# Side-chain substitutions at a nanobody interface with a Rhizobium ArsR/SmtB regulator

The surface covered by the binder is a largely hydrophobic helix face, flanked on one side by a loop with exposed backbone groups and on the other by a helix near the C-terminus. It belongs to an ArsR/SmtB family transcription factor from Rhizobium, and the binder is a 121-residue nanobody. All structures and outcomes described here come from model predictions, and none from experiment.

Target sequence: MDDLGRTSIQNAREITHLLKMIAHPTRVLILLLLVDEAKTVSDIQQSVGVPQAMVSQHLAQLRTANVLARRKVGRSAYYEVADPRIKPLLRLLQFPSSKRDA

Starting nanobody sequence: EVQLVESGGGLVQAGGSLRLSCAASGRTDGILWMGWFRQAPGKERTFVARIITFVGEIYYADSVKGRFTISRDNAKNTVYLQMNSLKPEDTAIYYCAALVLGGGLVTKMYWGQGTQVTVSS

Here is the predicted structure of the unmutated complex.
Amino acid sequence: MDDLGRTSIQNAREITHLLKMIAHPTRVLILLLLVDEAKTVSDIQQSVGVPQAMVSQHLAQLRTANVLARRKVGRSAYYEVADPRIKPLLRLLQFPSSKRDA
Amino acid sequence: EVQLVESGGGLVQAGGSLRLSCAASGRTDGILWMGWFRQAPGKERTFVARIITFVGEIYYADSVKGRFTISRDNAKNTVYLQMNSLKPEDTAIYYCAALVLGGGLVTKMYWGQGTQVTVSS
Repeated sequence: MDDLGRTSIQNAREITHLLKMIAHPTRVLILLLLVDEAKTVSDIQQSVGVPQAMVSQHLAQLRTANVLARRKVGRSAYYEVADPRIKPLLRLLQFPSSKRDA
Repeated sequence: EVQLVESGGGLVQAGGSLRLSCAASGRTDGILWMGWFRQAPGKERTFVARIITFVGEIYYADSVKGRFTISRDNAKNTVYLQMNSLKPEDTAIYYCAALVLGGGLVTKMYWGQGTQVTVSS
């Protein structure tokens, strides 16, 4: 298998991993909350409506997968979207309403 | 913009039941979840229950699990909170809340006016 074939298989694996990581209703809510603004765990918890332990577990898994990054500002820890594909993906999936004029 | 209107609050004896309703109106097609929070006097607002509209997933706070039931009427954009085995500790203003996805991937939280629930011993 040449480098072009290996690269194509690696890309398919990476796409599959990303889709699996975000295919969860709580994770979709978290990504929507963070797409334009970094937030603390407390802020995310209040908007998602689940216990902090559940939010923290999702955030940790998304961080390990490099979908989110954790950043300290002073003594506060913020989460933000790190994968540049997330915002365009969410925008594309939300925009079925762009067809309403047709 | 979404408007949330609660009803069903009141005074009840310990051990009794109440059913709260919350009707959503306006631009309701973007509602991601609907739920209930409560605020006792001098305390911060705390989570009670919510239902994610697009998958029907429900979550309850531990303090109400087994006593309260949230449900939704999809056709009316209305959620209900059936509160059984009420205790004086359940006394609070109960707020309906909704997380709404608008255009441009902007999310916003909406709150109702609140309805008083008082449980006497």

Residues are numbered sequentially along each chain, without an antibody numbering scheme. On the target, the central helix presents P25, L29, L32, L33 and V35, the loop runs from V48 to P51, and the C-terminal helix contributes L90 and R91. Each step makes one or more substitutions in the parent sequence, meaning the best design so far, and is compared with it.

## The central helix and its flanks

Step 1 tests F54P in CDR2. Against the parent sequence, this variant is predicted to lose on affinity. Binder F54 rests against target P25 and L29, and the proline variant cannot be placed with confidence. Proline removes the aromatic surface and restricts the backbone, either of which could be responsible.

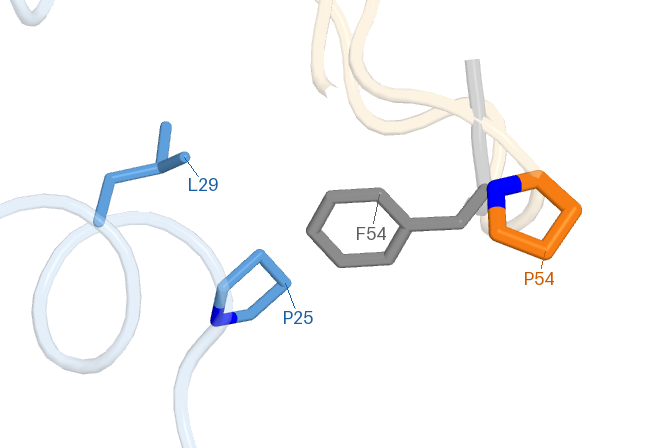
F54P beside target P25 and L29, with the old side chain in gray, the new one in orange and target residues in blue. In every panel, a dashed line is a polar contact in that particular model; the description keeps to bonds found in a majority of the models.

In step 2, introducing L99Y and L101V into CDR3 greatly decreases predicted affinity. The two leucines contact target L33 and L32, respectively, and the variant has no reliable bound structure. One side chain grows while the other shortens, and their effects cannot be separated here.

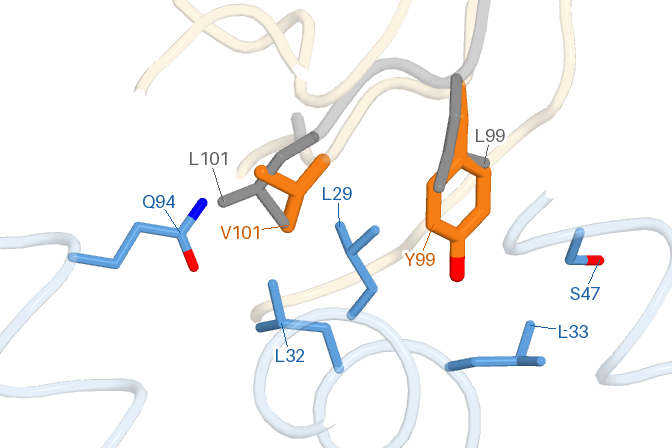
L99Y and L101V with target L29, L32, L33, S47 and Q94.

Step 3 combines L32I and R50I, which in silico should lower affinity sharply. In the parent, binder L32 touches target L29 and L32, while binder R50 hydrogen-bonds to the backbone of target V48 and G49. Isoleucine cannot make those side-chain bonds, but the variant's placement is uncertain and either substitution may contribute.

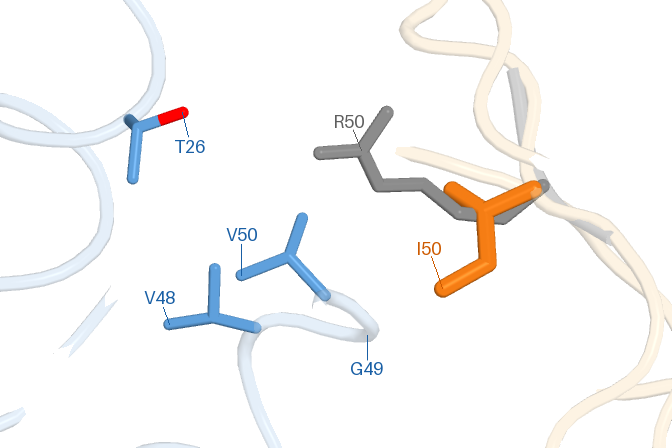
R50I, overlaid on the parent's pose, with target T26, V48, G49 and V50.

For R50E, F54L and Y59D in step 4, the prediction is much weaker binding than the parent's. No dependable pose emerges. Glutamate cannot replace arginine as a donor to backbone carbonyls, and the other substitutions remove aromatic rings from target P25 and L29 and from target V50, P51 and M54. Any of these losses could matter.

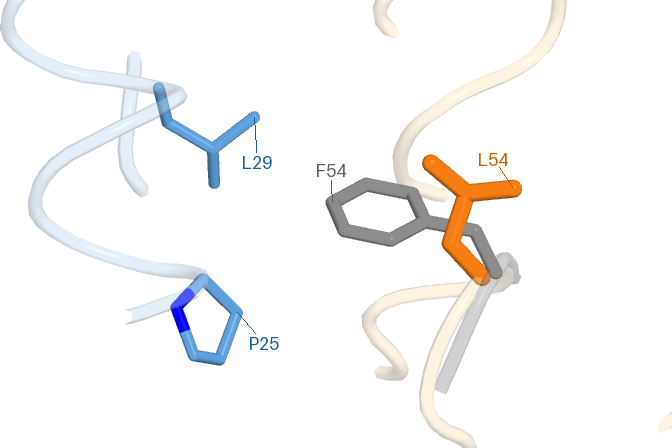
F54L, overlaid on the parent's pose, with target P25 and L29.

Step 5 makes R50G, I52A and L105P. Against the parent sequence, the variant loses heavily on predicted affinity, and its position on the target is unresolved. Besides removing the arginine, it trims binder I52, which covers target L29, and replaces binder L105, which lies against target V35, L90 and R91. All three parts of the site are disturbed together.

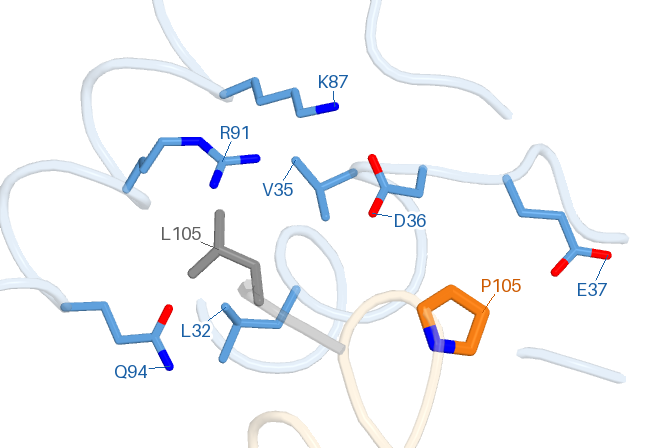
L105P, overlaid on the parent's pose, with nearby target residues including V35, K87 and R91.

## The rim around target Q46 and S47

In step 6, introducing W33Q and M109Q increases predicted affinity. Binder W33 lies against target L29, S47 and V48 and hydrogen-bonds to the S47 backbone. Glutamine keeps that bond and the L29 contact with less bulk. Binder M109 only grazes target Q46 and S47, whereas Q109 bonds to the Q46 backbone.

Other contacts shift as well. Binder F37 and R45 now engage target Q46, binder R50 trades its bond to target V48 for one to T26, and binder L32 leaves target L32. Amide side chains plausibly suit this rim of exposed backbone, although neither substitution can be credited alone. Both are carried forward.

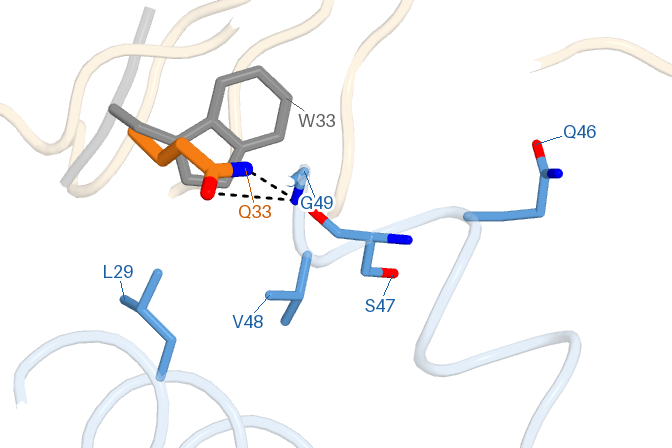
W33Q with target L29 and Q46 through G49.

Step 7 tests L99Y alone, which in silico should lower affinity substantially. Binder L99 now contacts target L29 and L33, and the tyrosine variant yields no trustworthy complex. The larger ring may lack room among the parent's surrounding side chains.

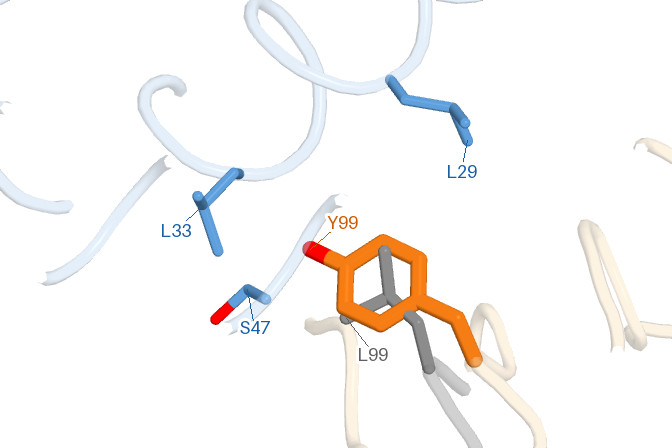
L99Y with target L29, L33 and S47.

For Q33W, V55I and L105A in step 8, predicted binding is greatly weakened relative to the parent, and no clear binding mode is found. The variant restores tryptophan at the rim, enlarges the side chain touching target P25 and cuts back the leucine at target V35, L90 and R91. Alanine probably cannot span that patch, but its effect is not isolated.

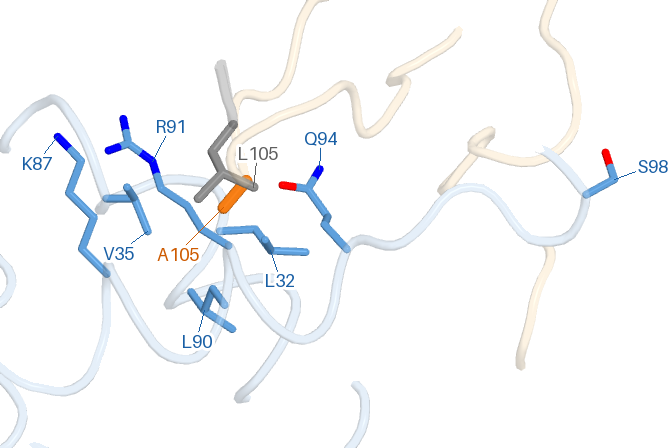
L105A with nearby target residues including V35, K87, L90 and R91.

Step 9 makes G30S, Q33L and Q109G. Against the parent sequence, the variant loses on computed affinity. Binder position 30 makes no lasting contact with either residue. Leucine at 33 touches target V48, giving up the L29 contact and the bond to S47. Glycine at 109 loses the bond to target Q46, and binder R45 loses its own bond there too. The result is consistent with a rim that favors hydrogen-bonding partners.

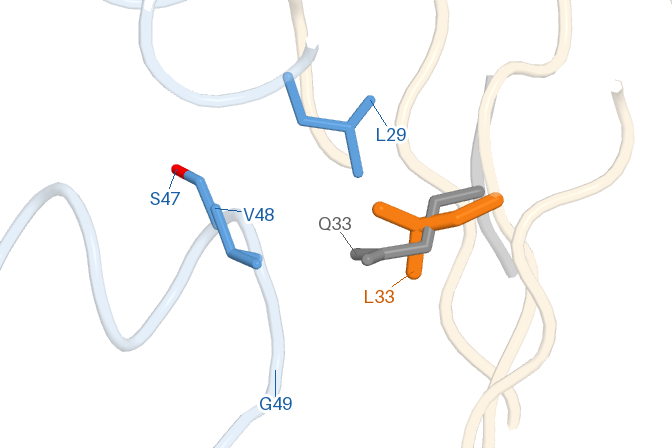
Q33L with target L29, S47, V48 and G49.

## The edges of the site and the target loop

In step 10, introducing G30F, Y59F and L105I causes a large decrease in predicted affinity. The variant adds a ring at a position with no steady contact, removes the hydroxyl from the tyrosine covering target V50, P51 and M54, and moves the side-chain branch point beside target V35, L90 and R91. Two of the changes are chemically conservative, yet no credible pose remains to show which of the three matters.

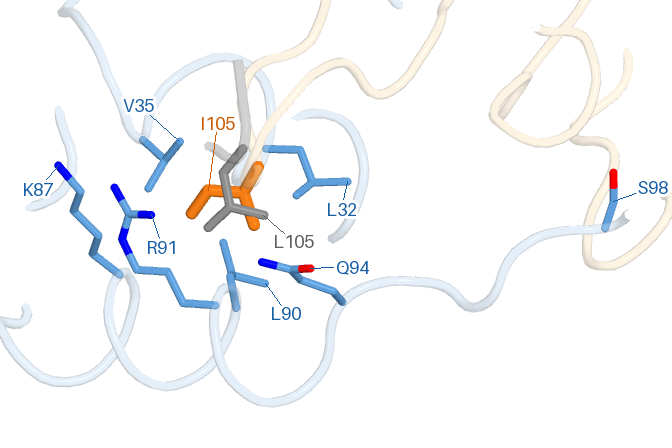
L105I with nearby target residues including V35, K87, L90 and R91.

Step 11 pairs Q33S with V106T, which in silico should lower affinity. Serine loses the glutamine's contacts with target L29 and S47, and threonine loses the valine's marginal contact with target D36. Binder R50 shifts from target T26 toward S47 and V48, evidently without compensating. Serine is polar but probably too short to reach the rim from position 33.

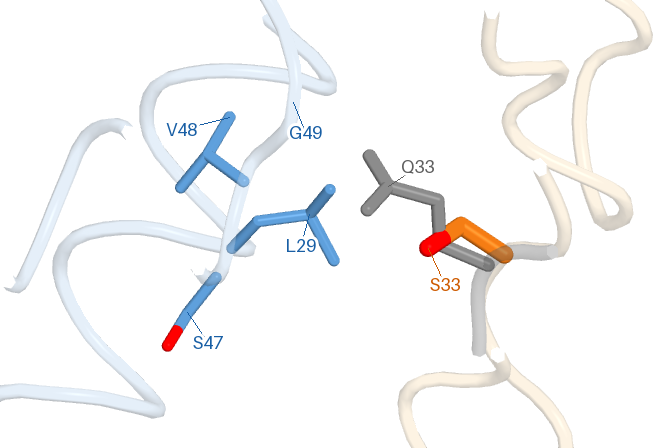
Q33S with target L29, S47, V48 and G49.

For R50L in step 12, the model indicates much weaker binding than the parent's. Binder R50 hydrogen-bonds to target T26 and the G49 backbone, and the leucine variant has no well-defined pose. Leucine appears to suit this spot poorly in this parent, perhaps because it retains considerable bulk beside polar groups that it cannot satisfy.

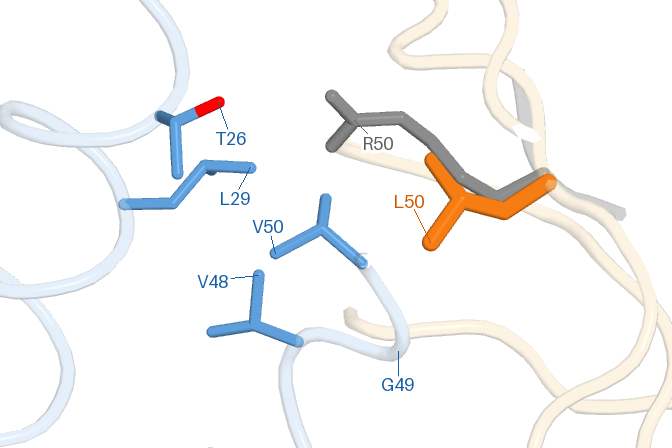
R50L with target T26, L29, V48, G49 and V50.

Step 13 tests G102Q in CDR3. Against the parent sequence, this variant wins on predicted affinity and is carried forward. Binder G102 has no stable contact, and glutamine only brushes target S97 and S98. Such slight contact does not explain the gain, although replacing glycine could stiffen the CDR3 loop.

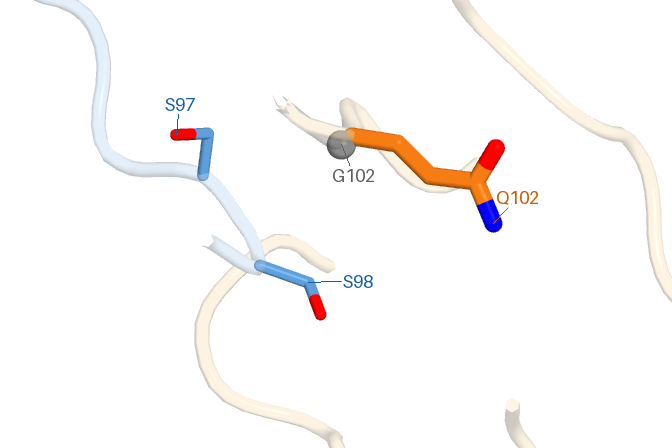
G102Q with target S97 and S98.

In step 14, introducing E57N and Q109M sharply decreases modelled affinity. In the parent, binder E57 touches target P25, while binder Q109 bonds to the backbone of target Q46 and lies against S47. The variant cannot be positioned reliably. Methionine cannot make the glutamine's bond, which fits the earlier results at 109, but E57N may share the responsibility.

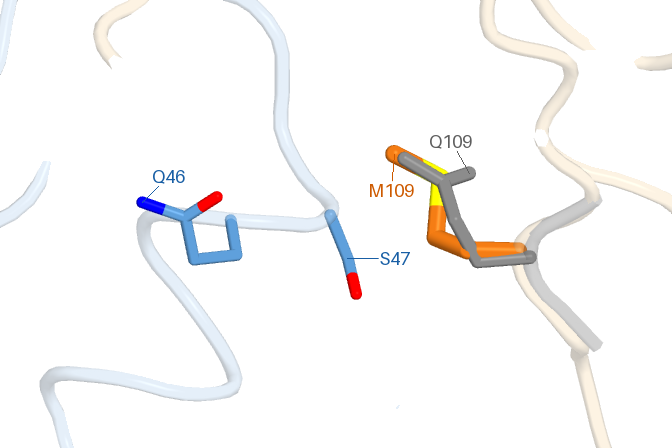
Q109M, overlaid on the parent's pose, with target Q46 and S47.

## Contacts between the central helix and the target loop

Step 15 tests L99Y in the parent that now carries Q102, and in silico it should lower affinity considerably. Here binder L99 makes only glancing contact with target L29, L33 and S47. Tyrosine presses against L29 and L33 and hydrogen-bonds to their backbone. However, binder L101 loses target S97, binder T107 loses target L32, and binder Q33 switches its bond from target G49 to V48. The ring seems to gain local contacts at the expense of the wider fit.

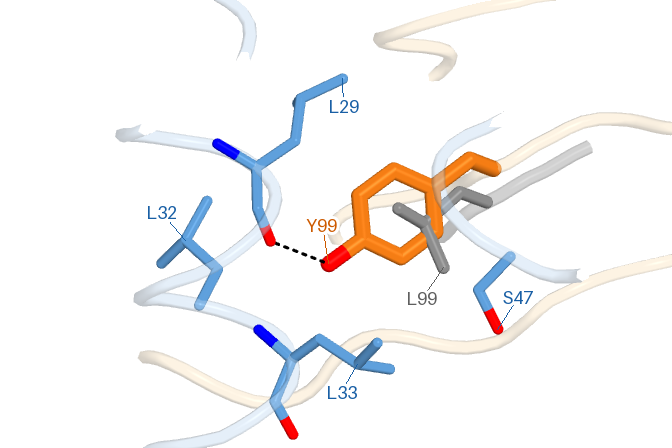
L99Y with target L29, L32, L33 and S47.

For Y59N with L99Y in step 16, predicted binding is weakened relative to the parent, though less severely than with L99Y alone. Binder Y99 makes the same backbone bonds and also reaches target S47. Asparagine at 59 keeps the contact with target M54 but releases V50 and P51. Binder R50 now touches target V50 and loses its bond to G49, while binder Q33 again switches to V48. The smaller residue at 59 may relieve some of the mismatch.

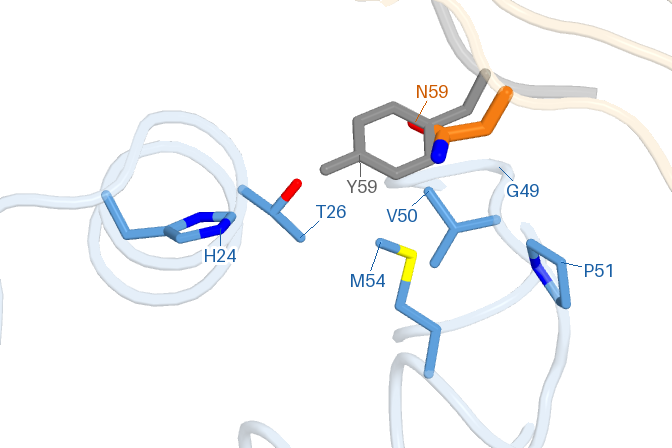
Y59N with nearby target residues including G49, V50, P51 and M54.

Step 17 combines R50A, Y59N and L99Y. Against the parent sequence, the variant wins on predicted affinity by a wide margin, and all three substitutions are carried forward. Alanine gives up the arginine's bonds to target T26 and G49 but still touches G49, and binder N59 rests on target V50. Binder Y99 bonds to the backbone of target L29 and L33 and contacts L29 and S47. Binder R45 gains a bond to target Q46, binder F54 gains contact with target P25, and binder Q33 keeps its bond to target G49.

This variant differs from that of step 16 only by R50A, so that substitution accounts for the reversal in this background. A plausible reading is that removing the long arginine lets the target loop settle against the binder while the tyrosine engages the helix. R50A is not tested alone, and the other replacements at 50, including glycine, all occur in variants that retain L99 and fare poorly.

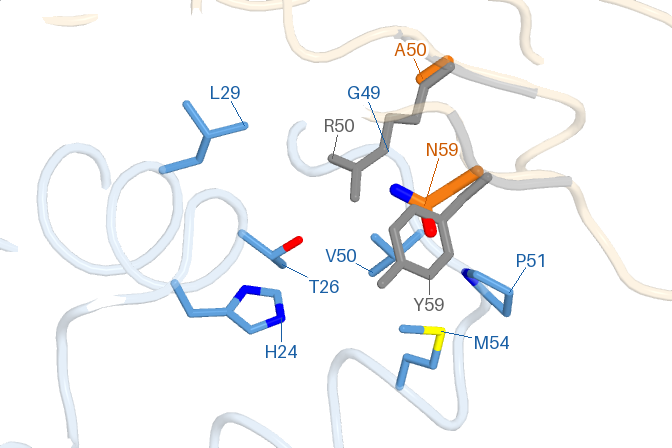
Y59N and R50A with nearby target residues including T26, G49, V50, P51 and M54.

## CDR3 and the adjoining target surface

In step 18, introducing Y99R greatly decreases predicted affinity. Arginine hydrogen-bonds to the side chain and backbone of target S47 but abandons the tyrosine's contacts with target L29 and L33. Binder Q33 loses its own bond to S47, and binder R45 loses one to target Q46. A flexible, charged side chain apparently cannot replace the ring against this hydrophobic helix, and it may compete with Q33 at the rim.

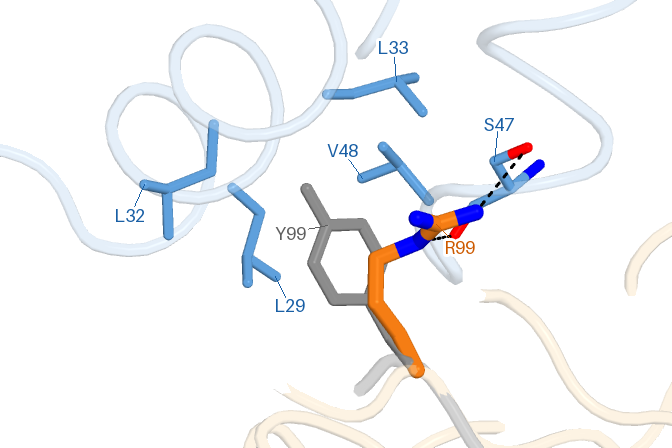
Y99R with target L29, L32, L33, S47 and V48.

Step 19 tests G104E, which in silico should leave affinity about the same. Neither glycine nor glutamate holds a steady contact with the target, and the neighboring binder L105 loses its contact with target V35. The added charge seems to find no partner, and the parent sequence is retained.

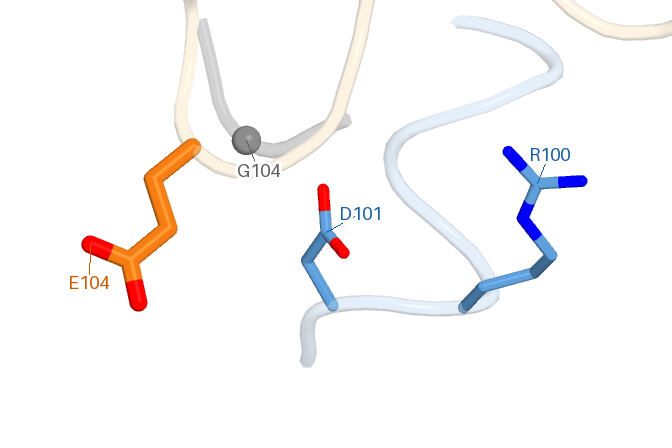
G104E with target R100 and D101.

## What the target favors

The best design is that of step 17. It carries W33Q, R50A, Y59N, L99Y, G102Q and M109Q, has a confidently modelled interface, and is predicted to bind far better than the starting nanobody.

Final nanobody sequence: EVQLVESGGGLVQAGGSLRLSCAASGRTDGILQMGWFRQAPGKERTFVAAIITFVGEINYADSVKGRFTISRDNAKNTVYLQMNSLKPEDTAIYYCAAYVLQGGLVTKQYWGQGTQVTVSS

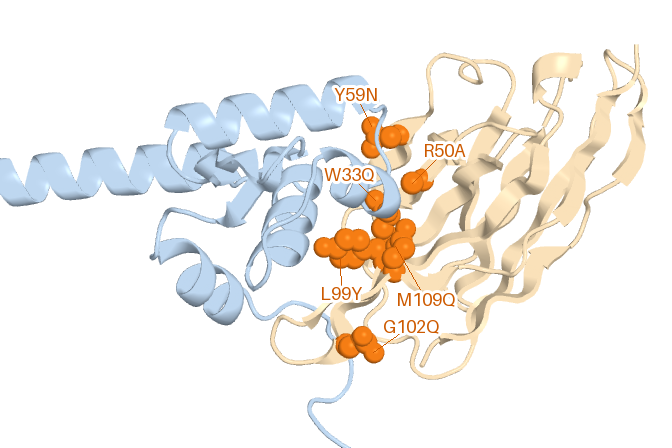
The final complex, with the target in pale blue, the binder in pale orange and the side chains that differ from the start as orange spheres.

The predictions favor hydrophobic cover along the central helix. Binder L32, I52, F54 and V55 surround target P25 and L29, binder T107 meets target L32, and binder L101 reaches target F95. Binder L105 spans target V35, K87, L90 and R91. Every variant that replaces F54 or L105 fares worse, although most carry other substitutions too.

At the rim, the predictions favor side chains long enough to hydrogen-bond to the target backbone. Binder Q33 reaches target S47 and G49, and binder Q109 reaches target Q46, supported by framework residues F37 and R45. Glutamine is also preferred to glycine at binder position 102, for reasons the contacts leave unclear.

Binder positions 50, 59 and 99 are best treated as a set. Tyrosine at 99 offers both a ring and backbone hydrogen bonds to the central helix, but it is favored only when accompanied by the small A50 and N59, which face target G49 and V50 alongside binder F47. The predictions argue against Y99 while R50 remains, and against arginine at 99, leucine at 50 and proline at 54 in the backgrounds tested. They also disfavor variants that put short or nonpolar side chains in place of the rim glutamines.